# Side-chain swaps in an antibody Fv modelled against a bacterial HPt domain protein

The starting design was an antibody Fv posed across a largely helical face of a bacterial HPt domain-containing protein.

Starting design: VH: EVQLVQSGAEVKKPGASVKVSCKASGYTSTNYFLYWVRQAPGQGLEWIGEIFYKDGKINFNEKFKSRATLTVDTSTSTAYLELSSLRSEDTAVYYCARWVGENYWGQGTLVTVSS VL: DIQMTQSPSSLSASVGDRVTITCKASQNVGLFLAWFQQKPGKAPKGLIYSPGYLFSGVPSRFSGSGSGTDFTLTISSLQPEDFATYYCQQRYDGKWTFGQGTKVEIK

Target: MITVDKLNTFGANTAEGLARCFGNEALYLKLVATIPGEGNFDKLKDSIAAKDKKNAFEAAHALKGVLGNLSLTPIYTPVAEITELLRSETDMDYKSLLGTILEKKDELSRLCAD

Structure prediction before any mutation:
């Protein structure tokens, strides 16, 4: 079971996240628990593998928004980085940065599984 | 009781700047966002941006990012929106709002931009 | 950018009527949707967030439902004080995008 204390240890800015959820802790924790199942993680992974920069950018940009809303800093930071690289269509191998993103998402998934 | 009291109406010429204040009273926590929203005459609502009171972290609507400045003065519990390079389409009522626990809005500040 | 389209743009109703307003997002916004009420000359007032939660002090005749792209605000029995303009608002991408508004008028 995910808690505010566990999220703080994970590195989330829970004071900010709770404020974005209108001070409603139950809502904040509920929304955080949906993040591991967010479909845009798979869309990002698949789009990068297919070299589909448009769909990769759209997935990353959506993830950046929702992760920022919940102040999930450890996942947000690399997602924001990959979003800007994809926006500028930077020619590079995205696999390492994607790996970091998915690893942090999996860490959150384990915290939510309690 | 929490109140958000905004500064008075402003009349400005194109190219000028305006600074709208929003003073909070009856509230002791800094763990909240102060939101800025405007409404042109006869139009809908438009988000300008937000500032987290505790650390000053800002998010902008990209439309305003180059012209808007959001600040807080925690010693006076007052937030500020400054909008520069004013145009006639900036004529609107500007609202501040706070949304932790309860839903508080300022009374609005009419800014009129005319030559 | 995410666009929010409300239907209808306006409606006329009588006290006691059941009123339904819809909001459609141009892409999936999950549960990051809120509803606001605004009376002429007044600041907006939050009604509902994350479709199922009422802001403090909002009467239980207001309810919200939906997820993803299609959302509904329902007023189960319209009261004289409910004649206003209603806005939906998303923040899934970290930015507030409002619908164009739905004006509810007395019939």
């Amino acid at each position: 079971m995910i808690t505010v204390d566990k999220l703080n240890t994970f590195g989330a800015n829970t004071a900010e996240g709770l404020a974005r959820c209108f001070g409603n802790e139950a809502l904040y924790l509920k929304l955080v628990a949906t993040i591991p199942g967010e479909g845009n993680f798979d869309k990002l992974k698949d789009s990068i593998a297919a070299k589909d920069k448009k769909n990769a950018f759209e997935a990353a940009h959506a993830l950046k928004g929702v992760l920022g809303n919940l102040s999930l800093t450890p996942i947000y930071t690399p997602v924001a980085e990959i979003t800007e690289l994809l926006r500028s269509e930077t020619d590079m191998d995205y696999k390492s940065l994607l790996g970091t993103i998915l690893e942090k998402k999996d860490e959150l998934s384990r915290l939510c599984a309690d | 009781e929490v109140q958000l009291v905004q500064s008075g109406a402003e009349v400005k010429k194109p190219g000028a700047s305006v600074k709208v204040s929003c003073k909070a009273s009856g509230y002791t926590s800094t763990n909240y966002f102060l939101y800025w929203v405007r409404q042109a005459p006869g139009q809908g609502l438009e988000w300008i941006g937000e500032i987290f009171y505790k650390d000053g972290k800002i998010n902008f609507n990209e439309k305003f990012k180059s012209r808007a400045t959001l600040t807080v003065d925690t010693s006076t519990s007052t937030a500020y929106l400054e909008l520069s390079s004013l145009r006639s389409e900036d004529t609107a009522v500007y609202y501040c709002a706070r949304w932790v626990g309860e839903n508080y809005w300022g009374q609005g500040t009419l800014v009129t931009v005319s030559s | 950018d995410i666009q929010m389209t409300q239907s209808p743009s306006s409606l006329s109703a009588s006290v006691g009527d059941r009123v339904t307003i819809t909001c459609k997002a141009s892409q999936n916004v999950g549960l990051f949707l809120a509803w606001f009420q605004q009376k002429p000359g007044k600041a907006p007032k939050g009604l509902i967030y994350s479709p199922g939660y009422l802001f403090s002090g909002v009467p239980s005749r207001f309810s919200g439902s939906g997820s993803g792209t299609d959302f509904t605000l329902t007023i189960s029995s319209l009261q004289p004080e409910d004649f206003a303009t209603y806005y939906c608002q998303q923040r899934y991408d970290g930015k507030w995008t409002f619908g164009q508004g739905t004006k509810v008028e007395i019939k």

Numbering runs sequentially along each chain; binder residues are marked VH or VL, and unmarked residues are the target's. VH covered the stretch from Ala15 to Phe22, forming salt bridges with Glu16 and Arg20. VL lay against Phe22, Leu27, Leu31 and the helix bearing Val66 and Asn69.

All structures here are predictions, and the binding outcomes were computed from their interfaces, not measured. Each variant was compared with the baseline, the best design up to that point.

## 1. VL Y92N and D93S

In CDR-L3, VL Tyr92 hydrogen-bonded to Glu38 and Asn40 and rested on Val66, while VL Asp93 grazed Gly65. Predicted binding was reduced. VL Ser93 gained a backbone hydrogen bond to Asn69, but VL Asn92 kept none of the tyrosine's bonds, probably being too short.

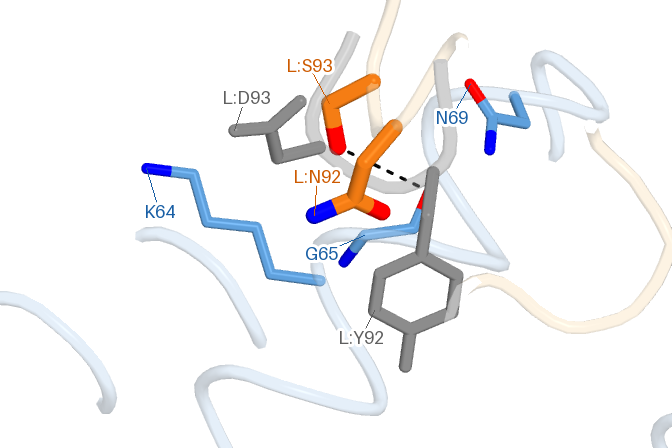
VL Y92N and D93S near Lys64, Gly65 and Asn69, with the old binder overlaid on the new pose (old side chains gray, new orange, target residues blue). The close-ups each come from a single predicted structure, whose polar contacts are dashed; the text follows the consensus of the predictions, so the two can differ.

## 2. VH F52N and G101Q

VH Phe52 (CDR-H2) lay against Ala15, Glu16 and Ala19, and VH Gly101 (CDR-H3) shared a backbone hydrogen bond with Phe22. The variant was predicted to bind more tightly and became the baseline. Both new residues touched the target only lightly, but VH Tyr32 now met Ala19 and VL Leu31 met Lys30. The gain may have come from this resettling and cannot be assigned to either swap.

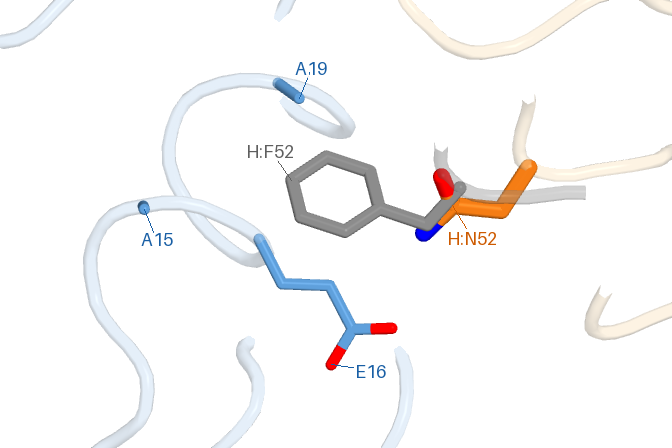
VH F52N beside Ala15, Glu16 and Ala19.

## 3. VL Y92Q and D93N

VL Tyr92 contacted Glu38, Asn40, Val66 and Asn69; VL Asp93 was marginal. Predicted affinity decreased sharply. VL Gln92 merely brushed Asn69, to which VL Asn93 made a backbone hydrogen bond. A flexible amide apparently could not stand in for the phenol ring, although both swaps may have contributed.

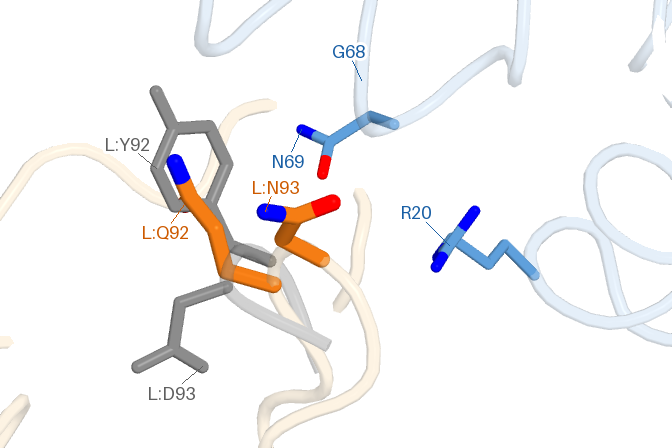
VL Y92Q and D93N near Arg20, Gly68 and Asn69, with the old binder overlaid on the new pose.

## 4. VL Y92F

This swap removed only the hydroxyl of VL Tyr92, the partner of Glu38 and Asn40. Computed binding went down. The ring moved onto Ala62 and Gly65 and the hydrogen bonds vanished, suggesting that the hydroxyl both bonded and positioned it.

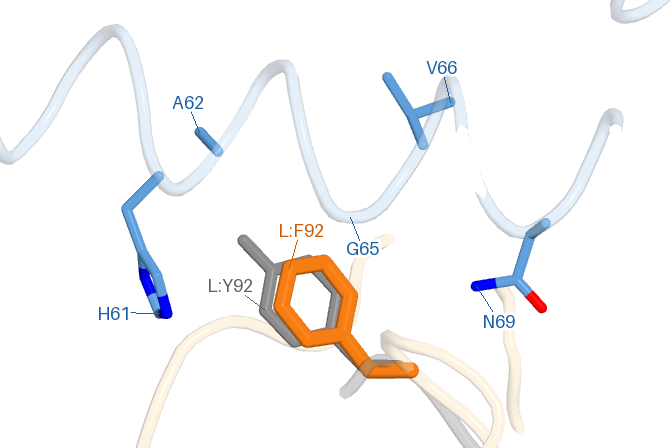
VL Y92F among His61, Ala62, Gly65, Val66 and Asn69, with the old binder overlaid on the new pose.

## 5. VH N52A and VL F55I

VH Asn52 skimmed Glu16, and VL Phe55 (CDR-L2) leaned on Phe22. Predicted binding was essentially unchanged, so the baseline stood. Neither replacement held a steady contact. New contacts, including VL Tyr53 with Ala26 and Lys30, may have offset the losses.

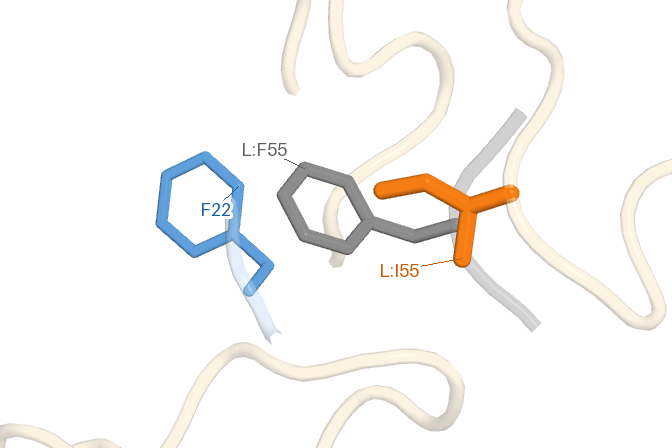
VL F55I beside Phe22.

## 6. VH N52S and VL Y53G

VH Asn52, at the edge of Glu16, was swapped together with VL Tyr53, which rested on Leu27. Predicted affinity stayed about level, and neither swap was kept. Both positions lost contact, while the VL Pro51 backbone bonded to Lys30. These two side chains seemed dispensable here.

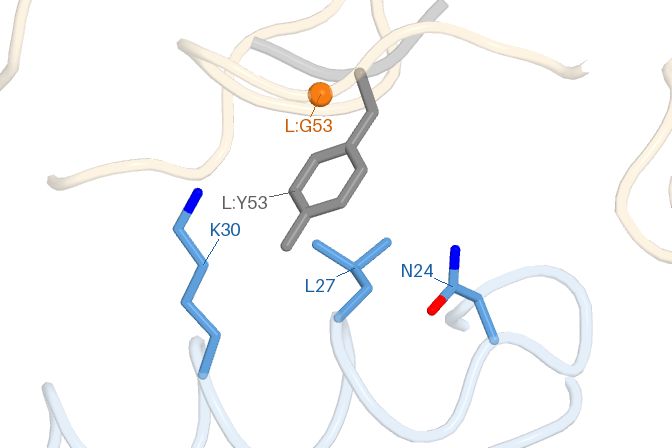
VL Y53G near Asn24, Leu27 and Lys30.

## 7. VH F33T

VH Phe33 (CDR-H1) spanned Glu16, Ala19 and Arg20. Predicted affinity was far lower, and the complex could not be modelled with confidence. Threonine was probably too small and polar to cover the alanine and its neighbours' aliphatic stems.

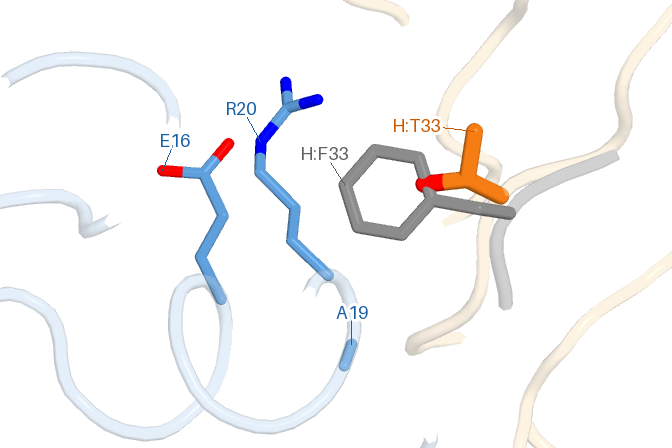
VH F33T near Glu16, Ala19 and Arg20, with the variant overlaid on the earlier pose.

## 8. VH Y32F

VH Tyr32 lay along Ala15, Glu16 and Ala19. Computed binding hardly moved, and the baseline was retained. Phenylalanine made the same contacts, implying that this hydroxyl added little.

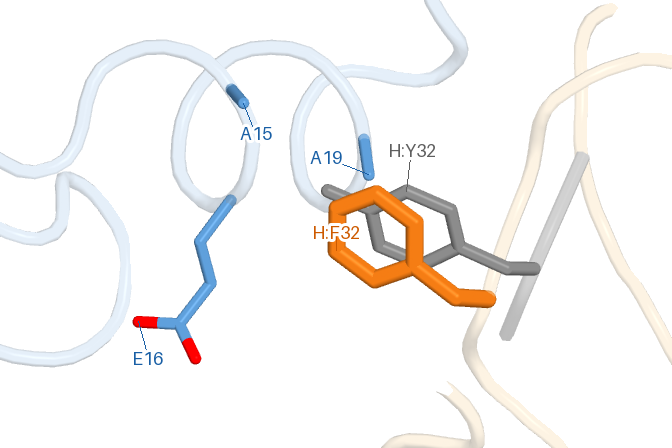
VH Y32F against Ala15, Glu16 and Ala19.

## 9. VH E50R

VH Glu50 (CDR-H2) formed a salt bridge with Arg20. With the charge reversed, the Fv was predicted to bind much more weakly. The pose shifted, VH Arg50 paired with Glu16, and VH Phe33 left Arg20. Losing the original charge pair probably displaced the binder, and the new bridge did not compensate.

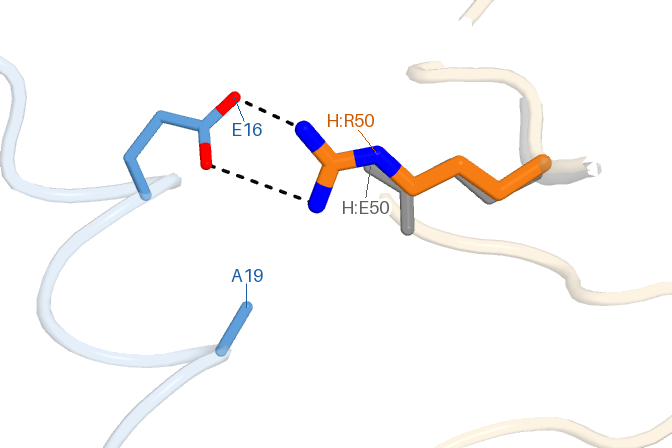
VH E50R near Glu16 and Ala19, with the old binder overlaid on the new pose.

## 10. VL S50D

VL Ser50 (CDR-L2) sat against Leu27. Predicted binding improved, and the swap was carried forward. Aspartate touched the same leucine, so the contacts do not explain the gain; attraction to nearby Lys30 is one possibility.

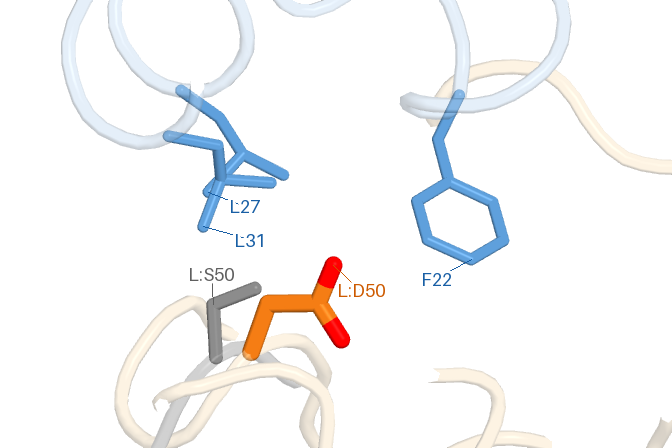
VL S50D near Phe22, Leu27 and Leu31.

## 11. VL R91T

VL Arg91 (CDR-L3) lay on Phe22 and hydrogen-bonded to Asn69 and the Arg20 backbone. Computed binding went down steeply. Threonine retained only a backbone bond to Asn69, presumably lacking the reach to link the two parts of the site.

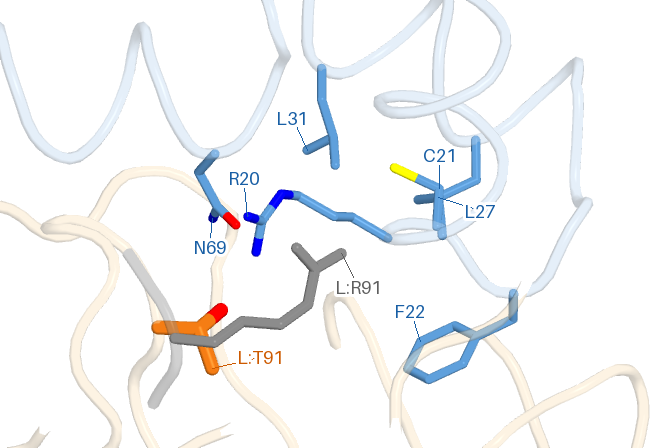
VL R91T among Arg20, Cys21, Phe22, Leu27, Leu31 and Asn69.

## 12. VH Y32N and E50L

VH Tyr32 covered Ala15 and Ala19, while VH Glu50 paired with Arg20. Predicted binding was greatly reduced, and no reliable pose emerged. Loss of the salt bridge would fit variant 9, but removal of the ring may also have mattered.

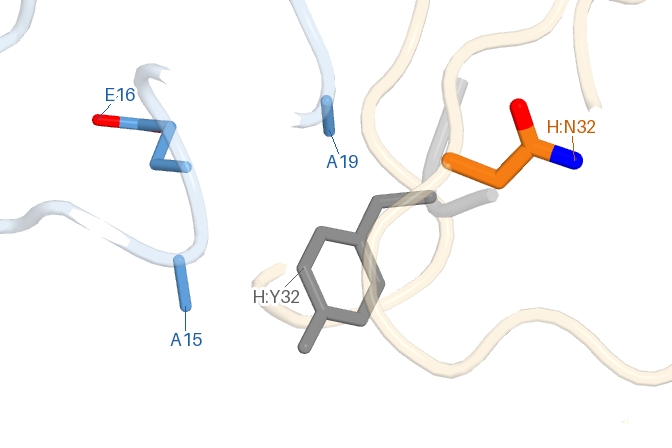
VH Y32N near Ala15, Glu16 and Ala19, with the variant overlaid on the earlier pose.

## 13. VH W99R and V100G

In CDR-H3, VH Trp99 pressed on Phe22, and VH Val100 grazed Phe22 and Gly23. Predicted affinity increased, making this the new baseline. VH Arg99 lay against Arg20 and Phe22 and bonded to the Arg20 backbone, while VH Gln101 now bonded to the Phe22 backbone. Arginine may suit these backbone carbonyls and glycine may have let the loop settle, but neither swap was tested alone.

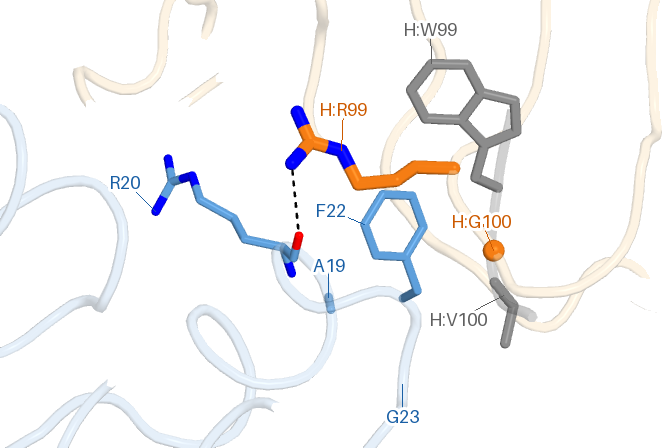
VH W99R and V100G near Ala19, Arg20, Phe22 and Gly23.

## 14. VH N31P and VL Y49G

VH Asn31 brushed Ala19. Framework residue VL Tyr49 contacted Phe22, Asn24 and Leu27, with a hydrogen bond to Asn24. The variant was predicted to bind more weakly. VH Pro31 made no steady contact, VL Gly49 scarcely reached Phe22, and VH Arg99 lost its bond to Arg20. The missing tyrosine is the likelier cause, given its broader footprint.

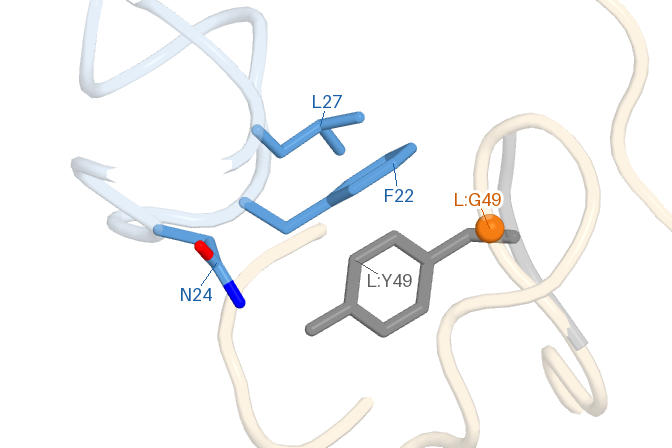
VL Y49G near Phe22, Asn24 and Leu27.

## 15. VH F33I

VH Phe33 still covered Glu16, Ala19 and Arg20. Predicted affinity was about the same, and phenylalanine stayed. Isoleucine lost Glu16 but held the other two. Taken with variant 7, this suggested a need for nonpolar bulk more than for aromaticity.

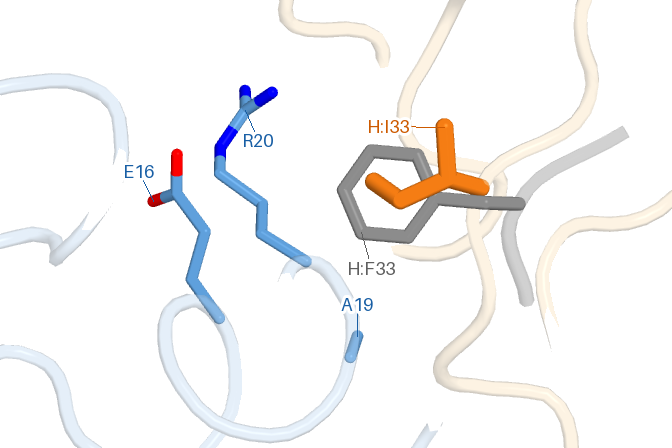
VH F33I beside Glu16, Ala19 and Arg20.

## 16. VL R91Y and Y92F

VL Arg91 linked Arg20, Phe22 and Asn69, and VL Tyr92 contacted Glu38, Val66 and Asn69. Predicted affinity was lower. The new rings kept contact with Phe22 and Val66, but both positions lost their side-chain hydrogen bonds, as did VH Arg99 and VH Gln101. Those losses apparently outweighed a new salt bridge between VL Asp50 and Lys30.

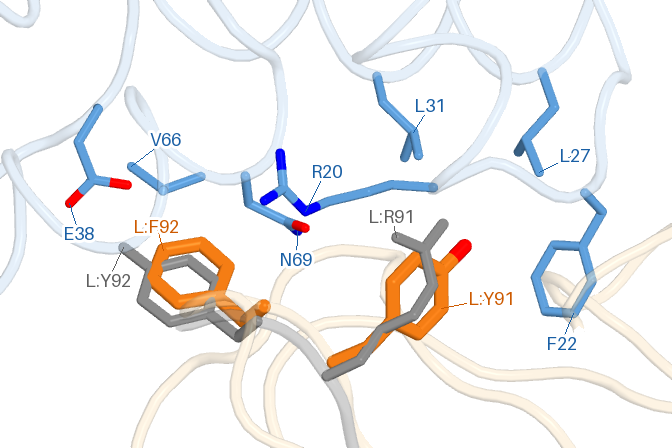
VL R91Y and Y92F among Arg20, Phe22, Leu27, Leu31, Glu38, Val66 and Asn69.

## 17. VH N52F and VL Y92F

VH Asn52, barely in reach of Glu16, reverted to phenylalanine, and VL Tyr92 lost the hydroxyl that bonded to Glu38. Predicted binding was reduced. VH Phe52 again covered Glu16 and Ala19, whereas VL Phe92 kept only Val66. As in variant 4, the missing hydroxyl could account for the decline.

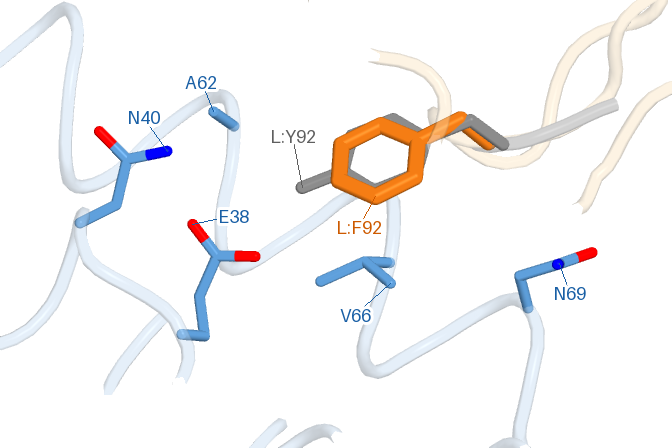
VL Y92F near Glu38, Asn40, Ala62, Val66 and Asn69.

## The best design and what the target favors

Variant 13 was the best overall, carrying VH F52N, W99R, V100G and G101Q with VL S50D. Its interface was modelled confidently, and it was predicted to bind far more tightly than the starting design.

Final design: VH: EVQLVQSGAEVKKPGASVKVSCKASGYTSTNYFLYWVRQAPGQGLEWIGEINYKDGKINFNEKFKSRATLTVDTSTSTAYLELSSLRSEDTAVYYCARRGQENYWGQGTLVTVSS VL: DIQMTQSPSSLSASVGDRVTITCKASQNVGLFLAWFQQKPGKAPKGLIYDPGYLFSGVPSRFSGSGSGTDFTLTISSLQPEDFATYYCQQRYDGKWTFGQGTKVEIK

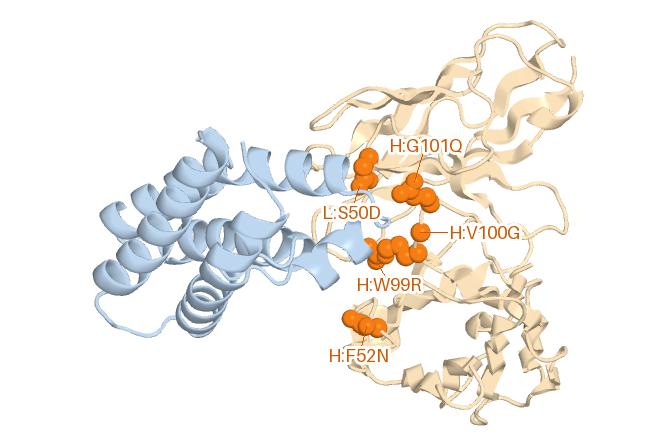
The whole final complex, with the target pale blue, the binder pale orange and side chains that differ from the start as orange spheres.

The predictions favor arginine at VL 91 to link Arg20, Phe22 and Asn69, and tyrosine at VL 92 to cover Val66 while bonding to Glu38. They favor a sizeable nonpolar side chain at VH 33, over Ala19 and Arg20. Glutamate at VH 50 is also preferred, although its salt bridge to Arg20 was not evident in the final model.

Around Phe22 and Leu27, the models prefer the VH Arg99, Gly100 and Gln101 combination, aspartate at VL 50 and probably tyrosine at VL 49. VH 52 tolerated several small residues, and VH 32 accepted either tyrosine or phenylalanine. The predictions argue against shortening VL 91, removing the VL 92 hydroxyl, placing a small polar residue at VH 33 or reversing the charge at VH 50.